# Nanobody variants against the PH domain of bovine PLEKHO1

A valine, set on a strand between acidic residues, stands out in a largely polar site on the PH domain of bovine pleckstrin homology domain-containing family O member 1 (PLEKHO1). All structures and binding outcomes here are computed, and none is measured.

Target sequence: PPEKVGWVRKFCGKGIFREIWKNRYVVLKGDQLYISEKEVKDEKNIQEVFDLSDYEKCEELRKSKSRSKKNHSKFTLAHSKQPGNTAPNLIFLAVSPEEKESWINALNSAIT

Starting nanobody (VHH): EVQLVESGGGLVQAGGSLRLSCVASGITSGLNNAAWYRQPPGNERDWVATIYRGALNYADSVKGRFTVSRDNAKNTLYLQMNSLEPEDTATYYCWDINNKIWGQGTLVTVSS

Co-folded model of the target and the binder:
Amino acid sequence: PPEKVGWVRKFCGKGIFREIWKNRYVVLKGDQLYISEKEVKDEKNIQEVFDLSDYEKCEELRKSKSRSKKNHSKFTLAHSKQPGNTAPNLIFLAVSPEEKESWINALNSAIT
Amino acid sequence: EVQLVESGGGLVQAGGSLRLSCVASGITSGLNNAAWYRQPPGNERDWVATIYRGALNYADSVKGRFTVSRDNAKNTLYLQMNSLEPEDTATYYCWDINNKIWGQGTLVTVSS
Repeated sequence: PPEKVGWVRKFCGKGIFREIWKNRYVVLKGDQLYISEKEVKDEKNIQEVFDLSDYEKCEELRKSKSRSKKNHSKFTLAHSKQPGNTAPNLIFLAVSPEEKESWINALNSAIT
Repeated sequence: EVQLVESGGGLVQAGGSLRLSCVASGITSGLNNAAWYRQPPGNERDWVATIYRGALNYADSVKGRFTVSRDNAKNTLYLQMNSLEPEDTATYYCWDINNKIWGQGTLVTVSS
């Protein structure tokens, strides 16, 4: 069974007028993170797979400069700085600041 | 070591078609679990499609227009892109999930 699952919004870039955030279902299972547009219930519906060994930490946005409530729920899974690592940083908005903390704790626990 | 080379990008009119190829080279068979991503100008890489343990999954924005196929004998992953729209303009990357290797990308420009 997965350690944590849930819906987040994932940063997908900047459009001309606004940032693009898309709803994503996230499943943390062992050292793997699965991200999809729909709830994933078995292996045949997996869309994106990331290996947490390519990541060094999960952290929140630094609070001292933020004026947006969105930033209170924002967290980043940061790729390790080792040469040759091409894994992308992943930026998410949790459904609440409490859920953000839950994701940060779960992801950091899985990285170690 | 597996290396990935994308090809088939170019300039195409809206409504047109292109077929992208991603060839894996090396002694280890690549692209058994693989994905296509695209990076619009000035934006983050965004997921397009995945083949994972034999199942095919597509982003909603491309479903019905894009098709992934694989030629095991040639160790090649294909992305057939039909009914192209200007919003499909991006550099397209293939990603080998198991070997954690990106290709160098191939640029697709869709003009109106």

Numbering is sequential along each chain and follows no antibody scheme. Initially, the binder's CDR2 lies along the target loop from Glu43 to Gln47, its framework meets target Glu48, and its CDR3 reaches target Val49 and Asp51. Each variant is made from and compared with the parent sequence, the best design at that point.

## 1. R53P

R53P, in CDR2, greatly reduces predicted binding. Binder Arg53 forms a salt bridge with target Glu43, whereas the proline variant cannot be placed reliably. Proline restricts the backbone and may distort the loop.

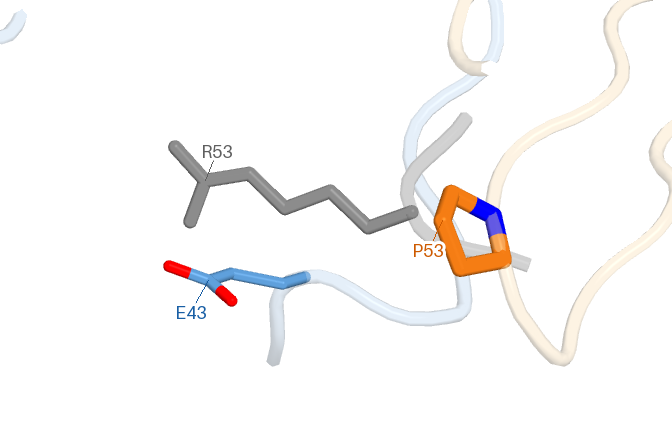
R53P laid onto the parent pose near target Glu43, with the old side chain gray, the new one orange and the target blue. In every panel, a dashed line is a polar contact in that particular model; the discussion ignores those that don't recur across predictions.

## 2. T50S and A59I

The CDR2 changes T50S and A59I are computed to be unfavorable. Binder Ser50 keeps threonine's hydrogen bond to the target Gln47 backbone but, lacking the methyl group, no longer packs against that residue. Ile59 gains a contact with target Glu37, while binder Ile97 loses target Val49. Neither change can be blamed alone.

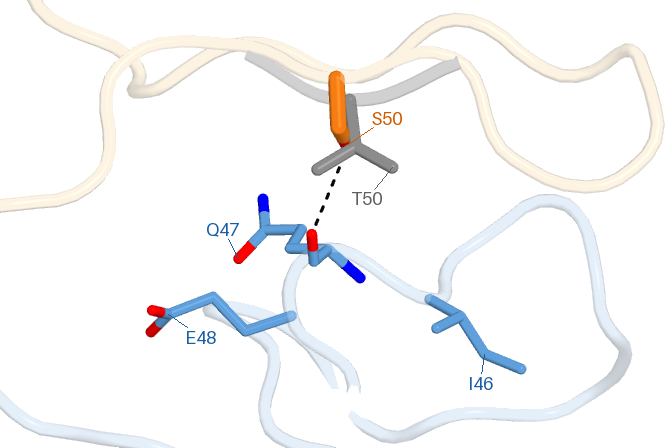
T50S beside target Ile46, Gln47 and Glu48.

## 3. Y52H and N57Y

Together, Y52H and N57Y are predicted to be severely damaging. In the parent's CDR2, Tyr52 rests on target Ile46 and Val49, and Asn57 hydrogen-bonds to the backbone of target Lys44 and Ile46. The variant has no dependable pose, perhaps because it disturbs either or both of these attachments.

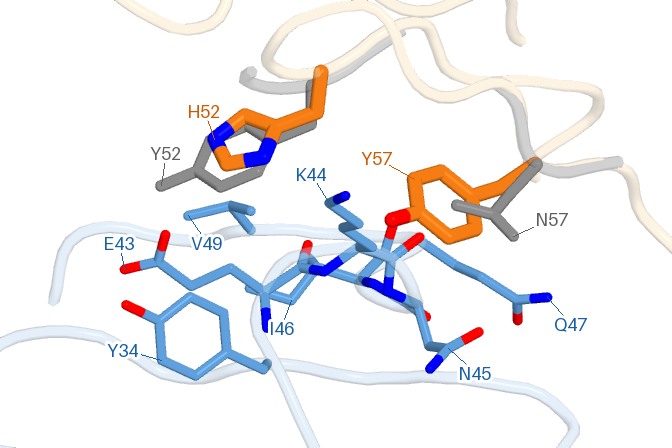
Y52H and N57Y laid onto the parent pose near target Lys44, Ile46 and Val49.

## 4. Y52K

Predicted binding is sharply reduced by Y52K. A flexible, charged side chain replaces the ring covering target Ile46 and Val49, and the binding mode becomes uncertain. Lysine probably suits this hydrophobic patch poorly, despite the nearby target Glu43.

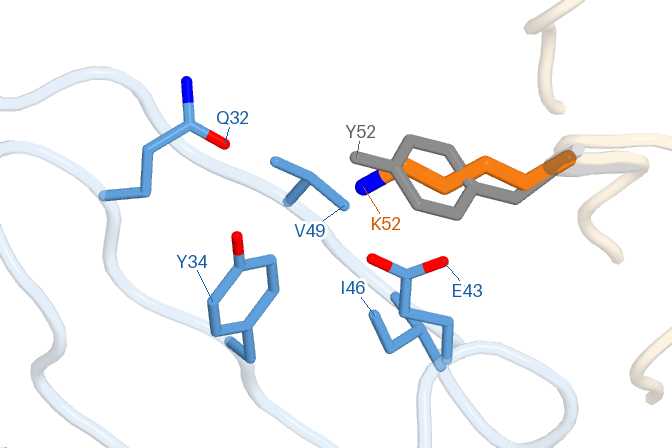
Y52K overlaid on the parent pose with target Glu43, Ile46 and Val49.

## 5. R53E

R53E leaves predicted binding essentially unchanged. The salt bridge with target Glu43 gives way to two neighboring negative charges. Since this reversal costs so little, the bridge probably contributes little, and its loss is unlikely to explain the proline result. The parent sequence keeps Arg53.

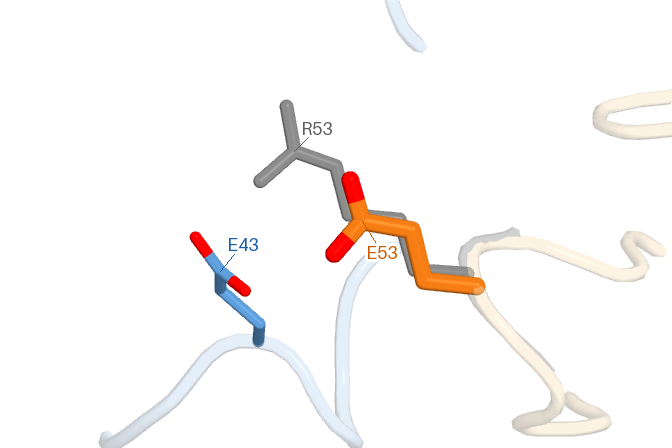
R53E next to target Glu43.

## 6. K100N

In CDR3, K100N is computed to be highly unfavorable. Binder Lys100 lies against target Asp51 and forms a salt bridge with it; with asparagine, no convincing complex emerges. This acidic spot appears to need lysine's charge, its reach, or both.

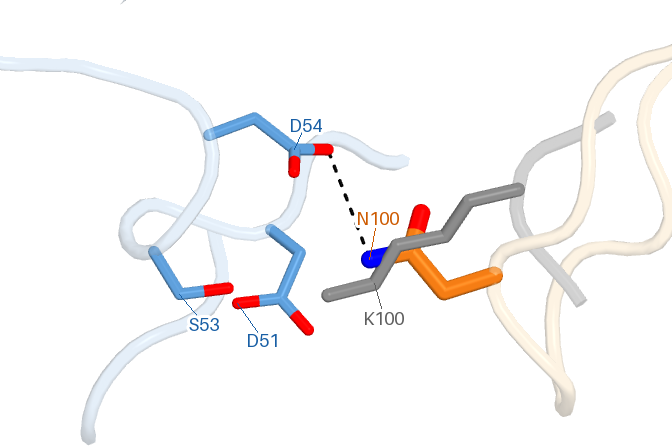
K100N with target Asp51, Ser53 and Asp54.

## 7. Y52L

Y52L is predicted to be tolerated, with no clear gain. Leucine packs against target Glu43 and Ile46, where tyrosine covers Ile46 and Val49. Hydrophobic bulk thus seems sufficient without an aromatic ring. Tyr52 stays in the parent sequence.

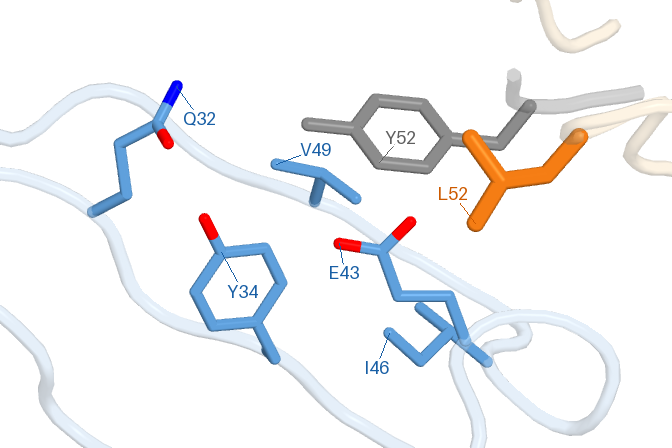
Y52L among target Glu43, Ile46 and Val49.

## 8. T50L and Y58D

With T50L and Y58D, predicted binding is reduced. Binder Thr50 both touches and hydrogen-bonds to target Gln47, while Tyr58, also in CDR2, has no steady partner. The variant's placement is uncertain. Leucine's lack of a hydroxyl may matter, although the new aspartate could contribute too.

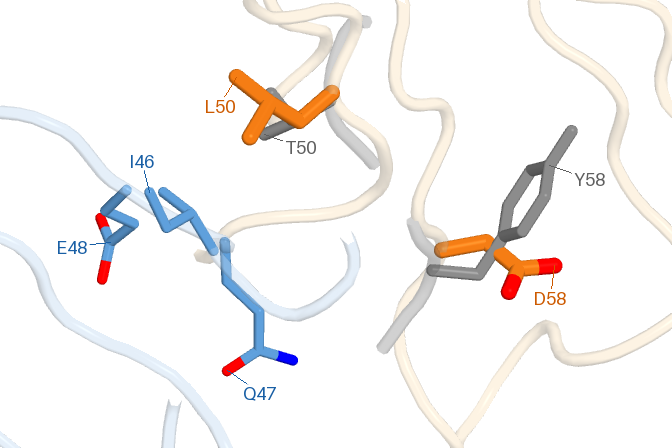
T50L and Y58D with target Ile46, Gln47 and Glu48.

## 9. Y52N

Y52N is predicted to be very damaging. The ring that lies on target Ile46 and Val49 becomes a small polar amide, and the binder finds no well-defined position. The contrast with leucine supports a need for nonpolar surface here.

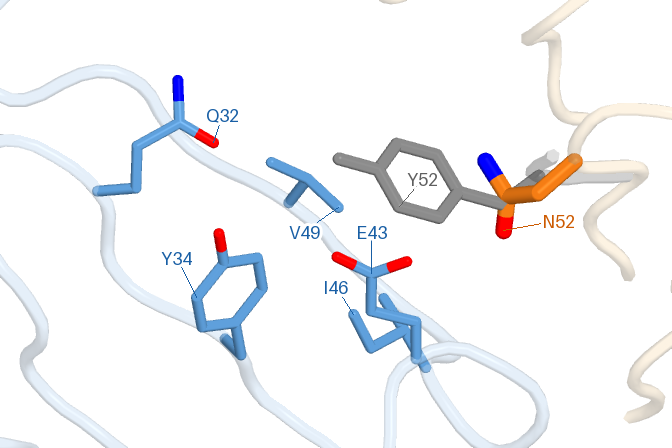
Y52N superimposed on the parent pose near target Ile46 and Val49.

## 10. T50N

T50N strongly reduces predicted binding. Threonine's hydrogen bond and packing at target Gln47 give way to an unresolved interface. Asparagine can also form hydrogen bonds, so threonine's compact, branched shape probably matters as well as its polarity.

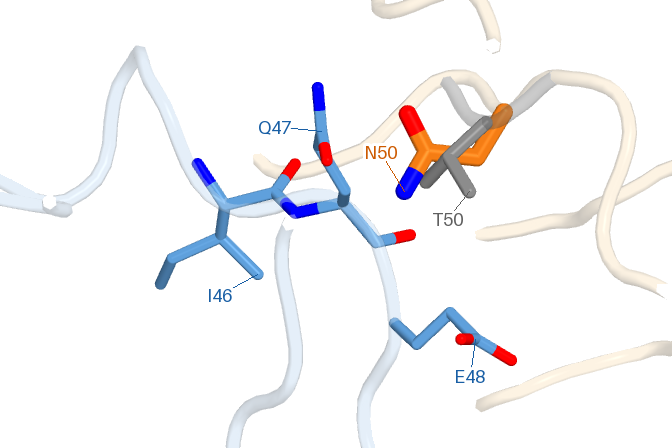
T50N laid onto the parent pose beside target Ile46, Gln47 and Glu48.

## 11. Y52S and R53Y

Combining Y52S with R53Y is computed to be highly unfavorable. The original residues contact target Glu43, Ile46 and Val49, and the variant cannot be positioned with confidence. Serine fits the pattern of poor polar replacements for binder Tyr52, but the effect of R53Y is not isolated.

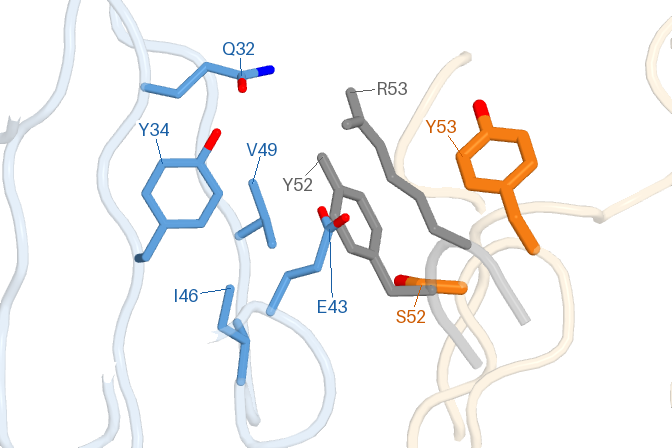
Y52S and R53Y near target Glu43, Ile46 and Val49.

## 12. R53F

R53F improves predicted binding. Phenylalanine still packs against target Glu43 without the salt bridge, and binder framework Arg45 gains a hydrogen bond to target Thr86. Charge again looks dispensable here, though the local contact alone does not explain the gain. R53F enters the parent sequence.

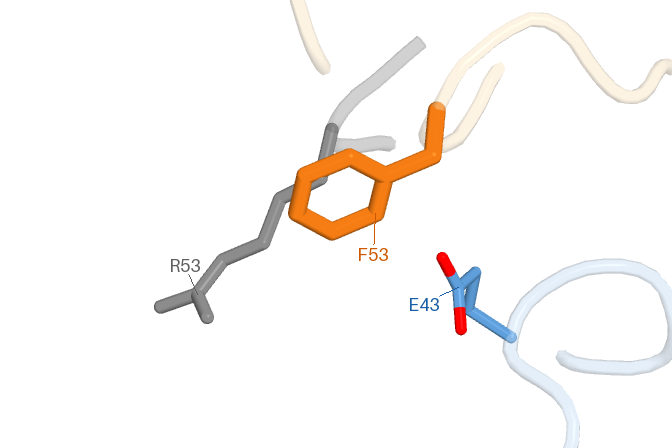
R53F next to target Glu43.

## 13. N33F and A55Q

N33F in CDR1 and A55Q in CDR2 are together predicted to be severely damaging. Binder Asn33 has no steady target contact, whereas Ala55 sits against target Lys44. The variant yields no trustworthy pose. Glutamine may crowd the target loop, but the two effects cannot be separated.

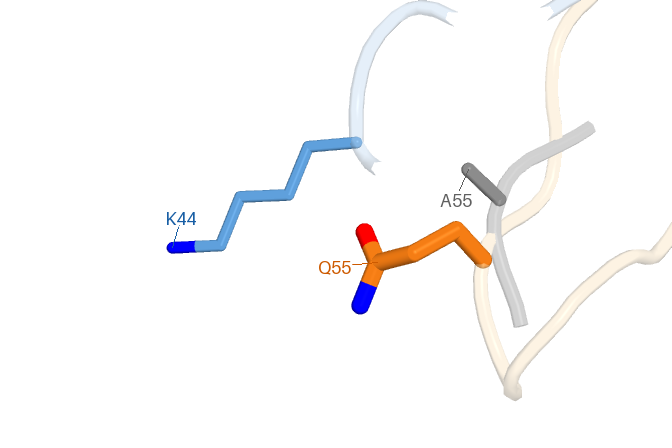
A55Q beside target Lys44.

## 14. Y52N and I97L

Predicted binding is much reduced by Y52N with I97L. In this parent, Tyr52 contacts target Glu43, Ile46 and Val49, and CDR3 Ile97 also meets Val49. The variant's contacts cannot be assigned. Y52N, already damaging alone in the starting design, may suffice to explain the loss.

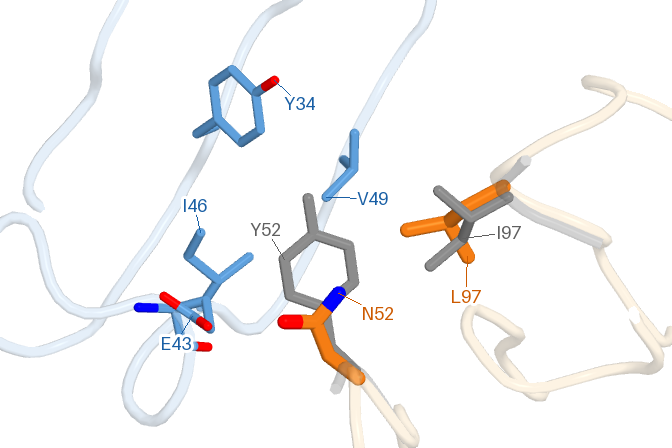
Y52N and I97L overlaid on the parent pose near target Glu43, Ile46 and Val49.

## 15. I97Y

I97Y is computed to be strongly unfavorable. Isoleucine packs against target Val49, while the tyrosine variant settles into no reliable arrangement. The larger ring may fit poorly among this parent's surrounding residues.

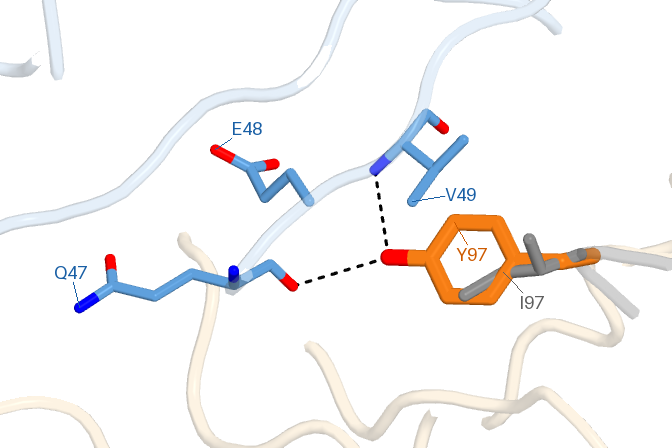
I97Y with target Gln47, Glu48 and Val49.

## 16. N33F and I97Y

Pairing N33F with I97Y is predicted to be highly advantageous. Binder Phe33 reaches target Val49, which Asn33 does not. Tyr97 keeps isoleucine's contact with that valine and adds a hydrogen bond to its backbone.

The pose also shifts. Binder Asn57 gains packing against target Asn45 and Ile46, and binder Asn43 hydrogen-bonds to the target Lys14 backbone. Meanwhile, binder Arg45 loses its bonds to target Thr86, and Tyr52 leaves target Val49.

Because I97Y alone is damaging, its value evidently depends on Phe33; the two rings may support a new fit around the valine. Both changes join the parent sequence.

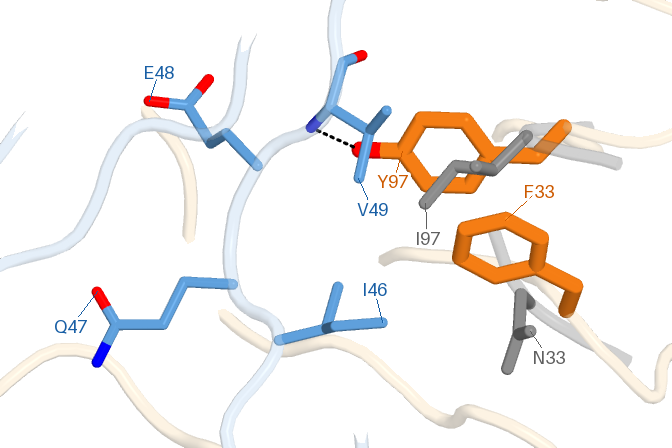
N33F and I97Y with target Ile46, Gln47, Glu48 and Val49.

## 17. A55Y and N57F

A55Y with N57F greatly reduces predicted binding. Two large rings replace the small residues lying along target Lys44, Asn45 and Ile46, leaving the pose in doubt. Phenylalanine cannot reproduce asparagine's side-chain hydrogen bonding, and crowding by either ring is also plausible.

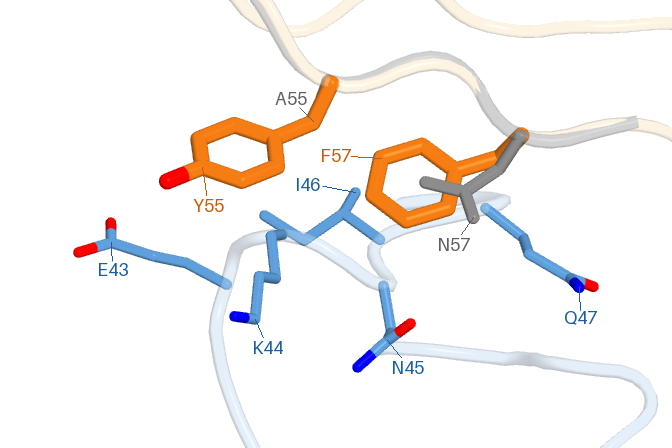
A55Y and N57F laid onto the parent pose along target Lys44, Asn45 and Ile46.

## 18. Y58H and Y97L

Y58H and Y97L together are computed to be very unfavorable. Binder His58, like tyrosine, only grazes target Glu37 and Gln47. Leu97 retains contact with target Val49 but loses the backbone hydrogen bond, and binder Asn57 stops packing against target Ile46. New contacts, from binder Asp46 to target Lys22 and from binder Lys100 to target Ser53 and Asp54, do not compensate. Y97L is the likelier cause, although it is not tested alone.

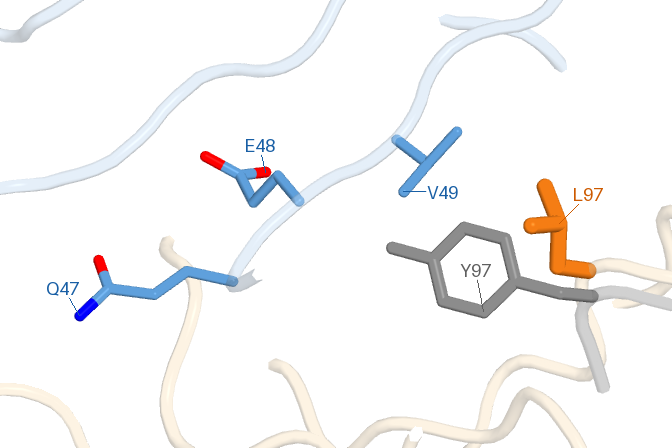
Y97L with target Gln47, Glu48 and Val49.

## The resulting design

Variant 16, carrying N33F, R53F and I97Y, is the best overall, with a confidently modelled interface and greatly improved predicted binding over the start.

Final sequence: EVQLVESGGGLVQAGGSLRLSCVASGITSGLNFAAWYRQPPGNERDWVATIYFGALNYADSVKGRFTVSRDNAKNTLYLQMNSLEPEDTATYYCWDYNNKIWGQGTLVTVSS

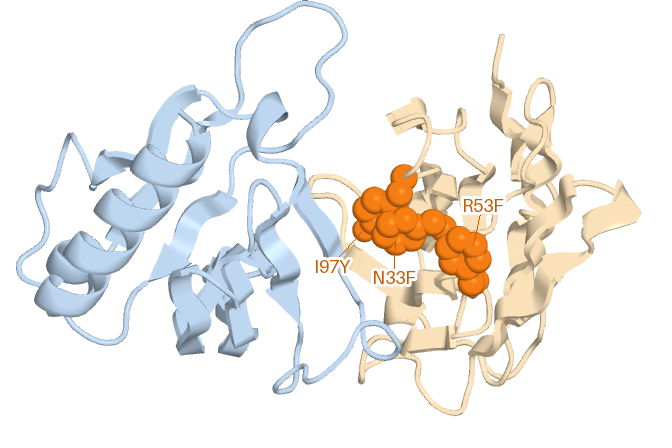
The final complex, with the target pale blue, the binder pale orange and the side chains that differ from the start as orange spheres.

## What this target wants from a binder

The predictions favor covering target Val49 with binder Phe33 and Tyr97 as a pair, combining packing with a hydrogen bond to the target backbone. Along the adjoining target loop, they favor binder Thr50 against Gln47 and a large hydrophobic residue, tyrosine or leucine, at binder position 52 against Ile46. Small Ala55 and hydrogen-bonding Asn57 appear worth retaining, though they are changed only in combinations.

The two salt bridges tested differ in predicted value. Binder Lys100 is favored opposite target Asp51 and Asp54. Near target Glu43, either charge serves about equally at binder position 53 and phenylalanine does better, although it is not among the final interface contacts. Binder framework residues Tyr37, Trp47 and Trp102 supply further contacts at target Gln47, Glu48 and Thr86, but are never varied.

In the binder, the predictions argue against proline at 53, polar or charged replacements at 52, asparagine at 50 or 100, paired aromatic rings at 55 and 57, and Tyr97 without Phe33.